# Tuning a nanobody against a protein-glutamate methylesterase

The landmark of this site is a phenylalanine on one of the target's helices, flanked by a methionine, a proline and a second phenylalanine. The target is a protein-glutamate methylesterase from unclassified Eubacteriales, and the binder was a 120-residue nanobody. Nothing here was measured: every structure and every effect on binding is a prediction.

Target sequence: MKPEIIAIASSTGGPSALRKICARLSEKIDVPIVIVQHMPKGFISSFAESLNVISRLRVKEAAEGEKLESGVVYIAPGGVHMIITSERNYKTVRMEESQALNGVKPAADRLFMSISDTYKGKNILAVVVTGMGKDGTIGVQYIKSNCNCYCITESKKTSVIYGMPKSVYEAGLSDMEVDLDKIADEINKIVVGWGS

Starting nanobody: QVQLQESGGGSVQAGGSLRLSCVASGSVSSIYEMDWYRQAPGKQRELVAGILDDGLTAYGDFVKGRFTISRDNAKNTVYLQMDSLKPEDTAVYYCAADILTVSGLFDEYWGHGTQVTVSS

Folding the sequences together gives this model.
Amino acid sequence: MKPEIIAIASSTGGPSALRKICARLSEKIDVPIVIVQHMPKGFISSFAESLNVISRLRVKEAAEGEKLESGVVYIAPGGVHMIITSERNYKTVRMEESQALNGVKPAADRLFMSISDTYKGKNILAVVVTGMGKDGTIGVQYIKSNCNCYCITESKKTSVIYGMPKSVYEAGLSDMEVDLDKIADEINKIVVGWGS
Amino acid sequence: QVQLQESGGGSVQAGGSLRLSCVASGSVSSIYEMDWYRQAPGKQRELVAGILDDGLTAYGDFVKGRFTISRDNAKNTVYLQMDSLKPEDTAVYYCAADILTVSGLFDEYWGHGTQVTVSS
């Protein structure tokens, strides 16, 4: 199944993990990628730029009201929740001022719930990598309830903190456990296909 | 322009204690995550402990309450208090940090490592 959107959740150890993923993502990816990294506002803009420099895809901090474009990676700003909404003929990013969820803002669960609502019946690729806690687990459950979801979790072997991927796996929501250095390869295979 | 320097390593008998320090110097604006890793000969580098700018901590499974990470943001310094040391803790211990520089670059930096040797 080819996903219409890729959603990635990360926390502690996430900056290193996302650098490794973004460096190996194919330039042929033609769907948007949205990322929640549990990180304060003061770091997000510079972090997004550091990913942009090493990536074949454009990586940016998401802005209120912006249209999701094919092949662009959107990093959730700190201090707000990032959600995806529908307009007449495209999807947009909105920033939601609300209480922290799972003790964090942005929360992957909130982003994923919005994807569940906005992409009903569509194919979704969810990726949950290193982080403390269980943010992302309820969100993946929502996506699987309303969408055709394939979910990758980072393996215990490579996770800096095997918390968020463990929570998803133990909830029975993971379709594949993948070592960090292979996650971009699996994303590329699912979205672009095998290179022949 | 940014450098991480570990100190406090050395030799100790099993059951003993050591305190490691790591100072970030140079063009440091702020530091998000600071971590300690270790690597024994022939083994892969593994996380010992990490601490975020807000004080949230995480520990590798093998630590089992024996080590405590802390940081002093005013001094750009991270500490690792290691108690109840065992011979299997023998390794080179590395400091790593995600640092925002004054020029706006955000990147991962590594120290050179400090040797910890625990004899039985």

Numbering runs sequentially along each chain and follows no antibody scheme. The landmark is target F43, which began in contact with binder S30 and Y32 from CDR1 and L100 and F106 from CDR3. Each variant was built on, and compared with, the best design up to that point, called the reference.

## 1. F106L

Binder F106, in CDR3, rested against target M39, F43, S46 and F47. In silico, F106L lowered affinity for the target sharply, so the starting design remained the reference.

The variant had no reliable bound pose from which to read contacts. Leucine is hydrophobic but smaller than phenylalanine, and in this sequence background it may have filled the patch too poorly.

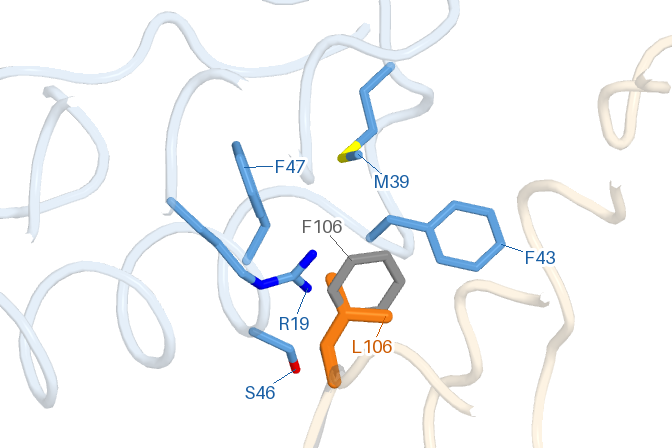
F106L laid onto the earlier pose near target M39, F43, S46 and F47, with the old side chain gray, the new one orange and target residues blue. Here and below, any dashes link polar atoms that lie close in one sampled model; the text counts only contacts that most of the models share.

## 2. I31Y and F106H

Binder I31 in CDR1 only grazed target F43, while F106 sat in the patch around M39 and F47. As for I31Y with F106H, the binder ended up with far worse predicted binding, and the pair was dropped.

No convincing complex emerged. A polar histidine plausibly suited that greasy patch badly, although the larger tyrosine could also have contributed.

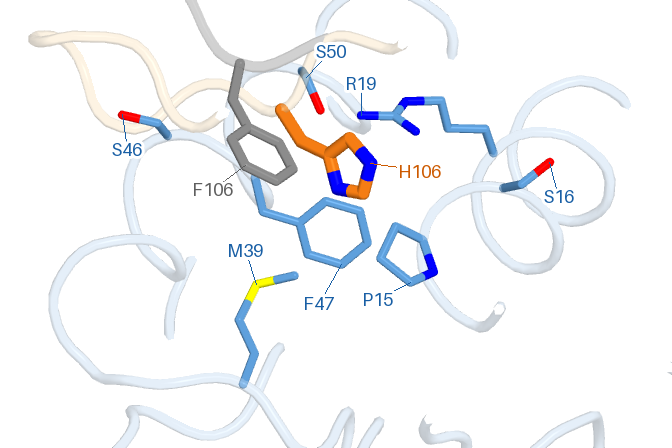
F106H laid onto the earlier pose, with target residues including R19, M39, S46 and F47.

## 3. T57Y and D107I

Binder T57 in CDR2 brushed target M132, and D107 in CDR3 brushed target R19. The predicted effect of T57Y with D107I on binding was detrimental, and neither was kept.

Both new residues made the same marginal contacts as the old ones. Removing a negative charge near an arginine may have cost some attraction, but the two substitutions were not tested separately.

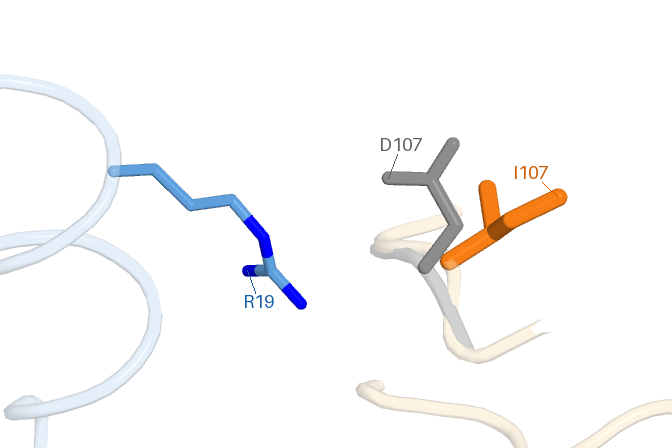
D107I beside target R19.

## 4. E33K and D98N

Binder E33 in CDR1 hydrogen-bonded to the backbone of target G13. D98 in CDR3 lay against target P15 and formed a salt bridge with R19. For binding to the target, E33K with D98N was computed to be highly detrimental, and the reference stood.

The nanobody could no longer be placed with any certainty. Asparagine lacks the charge for a salt bridge, and lysine cannot accept a hydrogen bond as glutamate does, so either substitution could have removed a polar anchor.

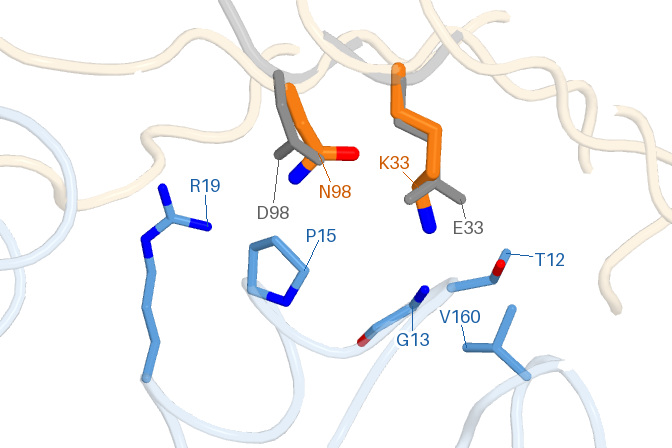
E33K and D98N laid onto the earlier pose near target G13, P15 and R19.

## 5. Y32N and Y59E

Binder Y32 nestled among target P15, M39, P40 and F43 and hydrogen-bonded to the H38 backbone. Y59 in CDR2 just reached target I161. In silico, Y32N with Y59E reduced affinity greatly, and both were discarded.

The binding mode became uncertain. The loss of Y32 was the likelier cause, given its extensive contacts, but this variant alone could not clear Y59E.

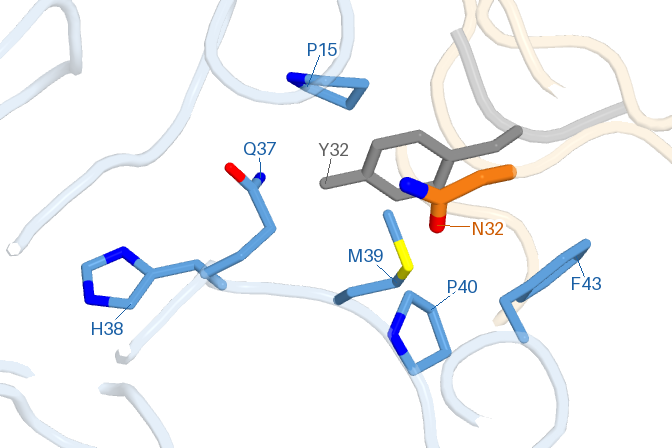
Y32N with target residues including P15, H38, M39, P40 and F43.

## 6. S30M and Y32K

Binder S30 leaned on target F43, which Y32 also touched as it reached toward H38. As for S30M with Y32K, the modelled nanobody ended up binding far worse, leaving the reference unchanged.

Again there was no dependable pose. Lysine has length but no flat ring, and it would probably have put a charge among nonpolar side chains. The methionine's share was unknown.

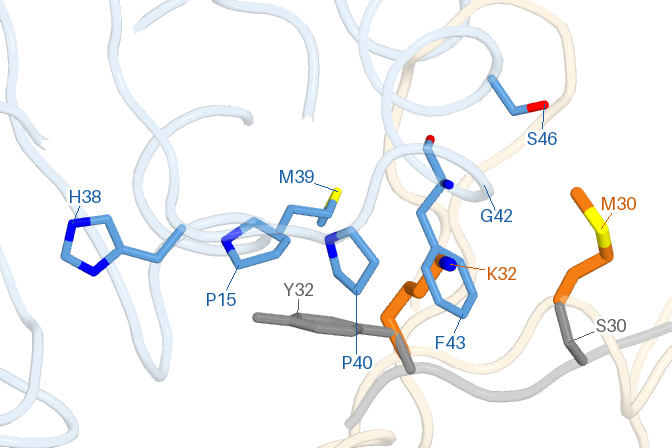
Y32K and S30M laid onto the earlier pose near target H38, M39, P40 and F43.

## 7. S30F and I31W

These neighboring CDR1 residues both met target F43, S30 closely and I31 only lightly. The effect of S30F with I31W on predicted binding was severely detrimental, and the pair was set aside.

No well-defined complex was found. Aromatic rings often pair well with phenylalanine, but two bulky additions may have crowded the interface or distorted the loop that carries Y32.

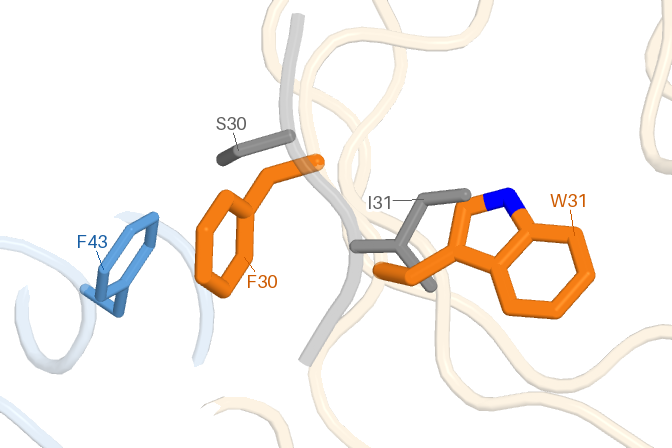
S30F and I31W next to target F43.

## 8. L56E

Binder L56, in CDR2, lay against target M132. For binding to the target, L56E was predicted to be beneficial, and this variant became the reference.

The glutamate made no lasting contact with the target, so the contacts did not explain the gain. Possibly this position was exposed enough that a well-solvated side chain suited it better than leucine.

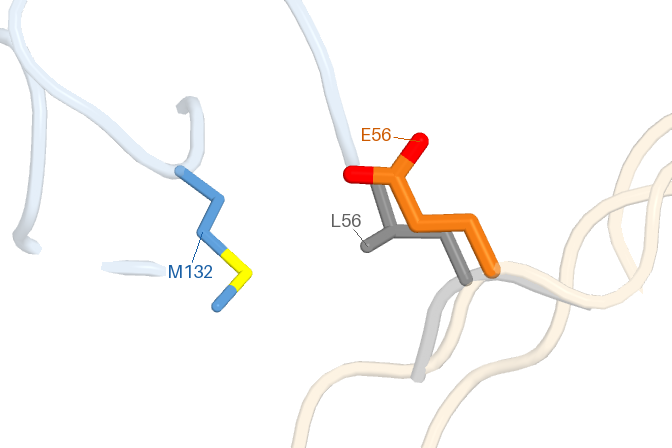
L56E near target M132.

## 9. Y32L and F106Y

Binder Y32 and F106 shared target M39 and F43, with Y32 also bonding to the H38 backbone and F106 reaching F47. In silico, Y32L with F106Y lowered affinity steeply, so the L56E design stayed the reference.

The variant settled into no trustworthy pose. A leucine side chain cannot make tyrosine's hydrogen bond, and a new hydroxyl at 106 may have fitted poorly in a nonpolar patch. Either could have accounted for the loss.

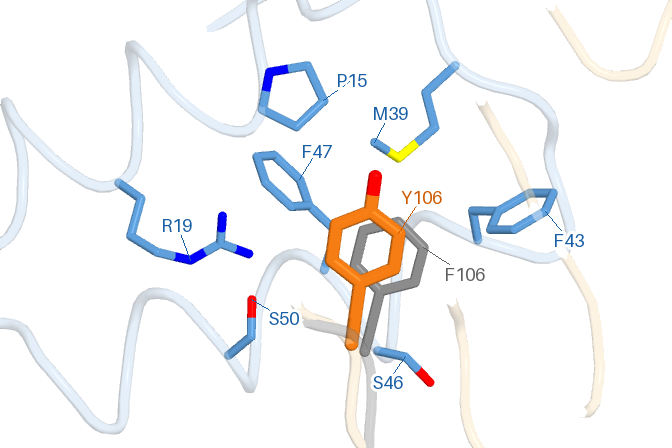
F106Y among target residues including M39, F43, S46 and F47.

## 10. D98S

In the reference, binder D98 still formed its salt bridge with target R19. As for D98S, the binder ended up far worse in computed binding, and aspartate was retained.

Serine lost the bridge and made only a glancing contact with target P15. Because this substitution came alone, it pointed to the charge pair as important, which also fitted the result of variant 4.

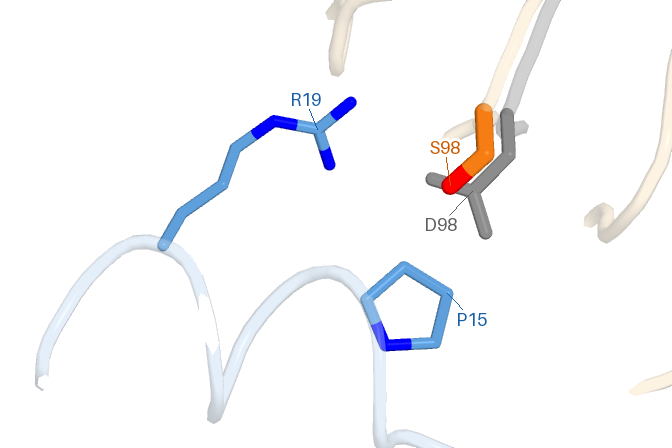
D98S with target P15 and R19.

## 11. V28I and F106L

Binder V28 in CDR1 had no stable target contact, while F106 still lay against target M39, F43, S46 and F47. The predicted effect of V28I with F106L on binding was favorable, and both joined L56E in the reference.

L106 kept those neighbors and added hydrogen bonds, through its backbone, to target R19 and S50. Elsewhere, binder Q44 came to touch target K157, D53 met F43, and L105 met E49. Binder E33 lost its bond to target G13, L100 its contact with F43, and D107 a salt bridge it had by then formed with R19.

F106L alone had fared very badly in variant 1, so its effect evidently depended on context. With I28 and E56 present, the nanobody may have seated itself differently, in a way that accommodated leucine. No single substitution could be given the credit.

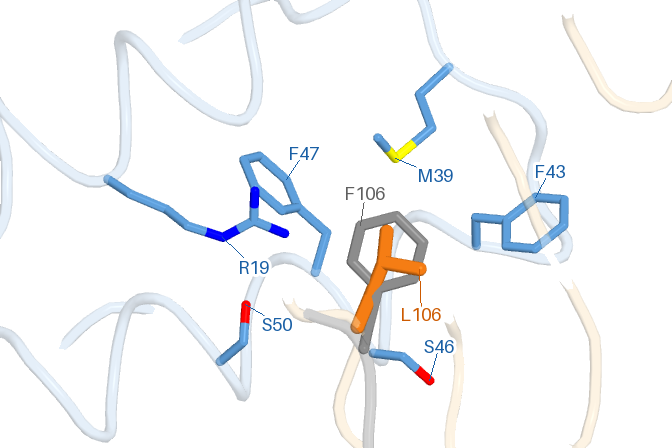
F106L with target R19, M39, F43, S46, F47 and S50.

## 12. S29R and D53I

Binder S29 in CDR1 made no consistent contact, whereas D53 in CDR2 now sat against target F43. For modelled binding to the target, S29R with D53I was beneficial, and both were carried forward.

I53 stayed against F43, and R29 found no regular partner. Replacing a carboxylate with a hydrocarbon beside an aromatic ring was the more obvious explanation, although an indirect contribution from arginine could not be excluded.

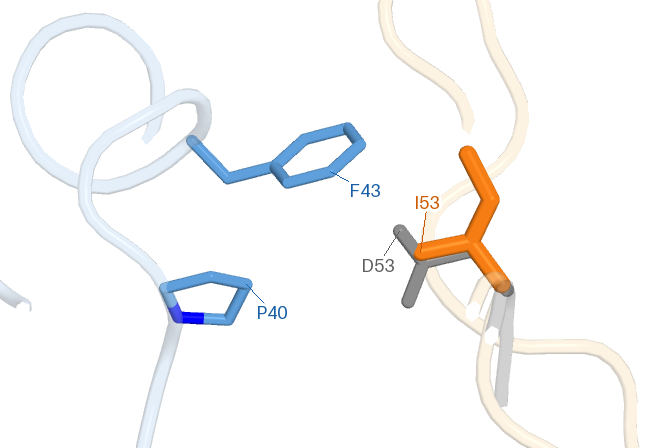
D53I beside target P40 and F43.

## 13. Y32N

Binder Y32 still bonded to the backbone of target H38 and contacted M39, P40 and F43. In silico, Y32N by itself cut affinity heavily, and tyrosine stayed.

Asparagine held on to F43 alone. It was presumably too short to cover M39 and P40 or to reach H38, in keeping with the large losses in every other variant that replaced Y32.

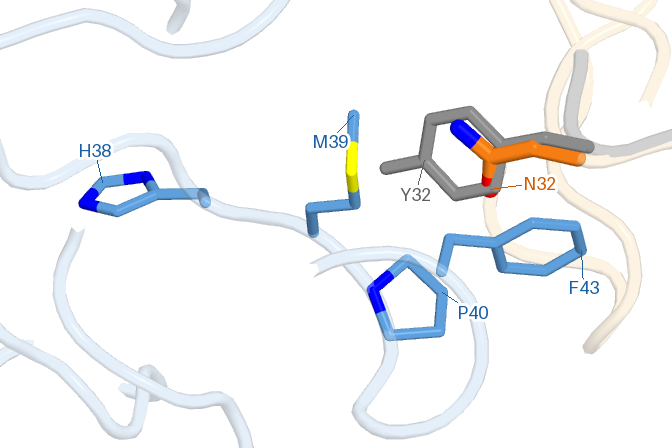
Y32N with target H38, M39, P40 and F43.

## 14. S30A and S103R

Binder S30 rested on target F43, and S103 in CDR3 had no persistent contact. As for S30A with S103R, the binder was predicted to end up binding worse, and neither was adopted.

Alanine still touched F43 and arginine gained no steady partner, so the contacts left the decline unexplained. Either substitution might have altered the preferred shape of its loop.

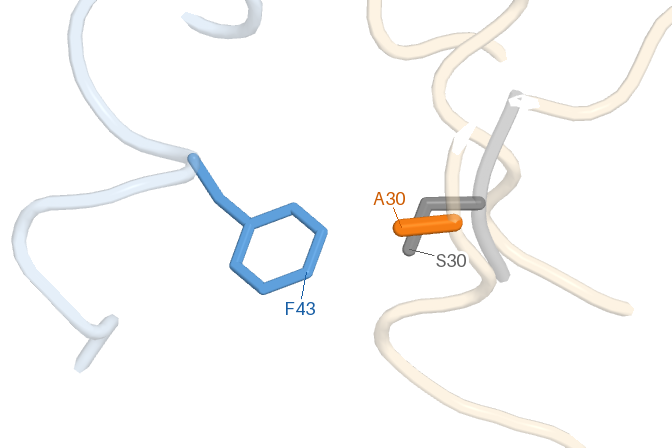
S30A next to target F43.

## 15. D54E

Binder D54, in CDR2, did not engage the target in any sustained way. The computed effect of D54E on binding was about neutral, and the reference was kept.

Glutamate did not engage it either. Lengthening a side chain without changing its charge probably mattered little at such a position.

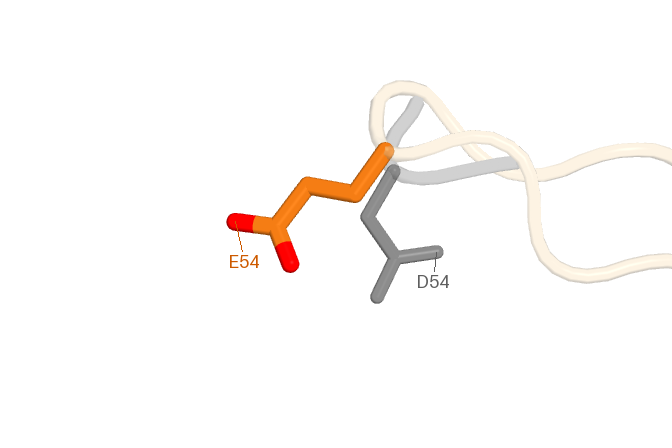
D54E, with no target residue close enough to be drawn.

## The final design

The best design was variant 12, which carried V28I, S29R, D53I, L56E and F106L. Its predicted binding was far better than that of the starting nanobody, and its modelled interface was well defined.

Final nanobody: QVQLQESGGGSVQAGGSLRLSCVASGSIRSIYEMDWYRQAPGKQRELVAGILIDGETAYGDFVKGRFTISRDNAKNTVYLQMDSLKPEDTAVYYCAADILTVSGLLDEYWGHGTQVTVSS

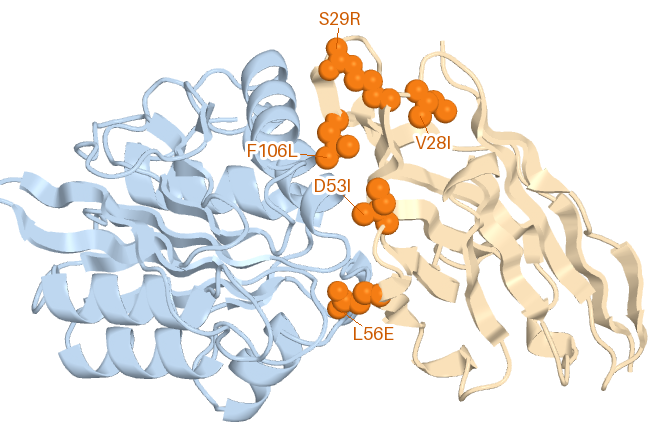
The whole final complex, with the target pale blue, the binder pale orange and the side chains that differ from the start as orange spheres.

## What this target wants from a binder

The predictions favored a largely nonpolar collar around target F43, formed in the final design by binder S30, Y32, I53, L106 and L100, which had regained its contact. The clearest preferences were tyrosine at binder position 32, covering target M39 and P40 while bonding to the H38 backbone, and aspartate at 98, pairing with target R19.

Binder position 106 did best with a nonpolar side chain against target M39 and F47, either phenylalanine or leucine depending on the background. Isoleucine at 53 and serine at 30 were also favored, though only paired substitutions tested them. Around this core, binder G104 made a backbone hydrogen bond to target S46, L105 lay on E49 and S50, A58 met M132, and framework L47 covered V160 and I161. At binder position 56, glutamate was preferred to leucine despite giving up a contact.

The predictions argued against replacing binder Y32 or removing the charge of D98. More tentatively, they also disfavored polar rings at 106 and bulky residues at 30 and 31.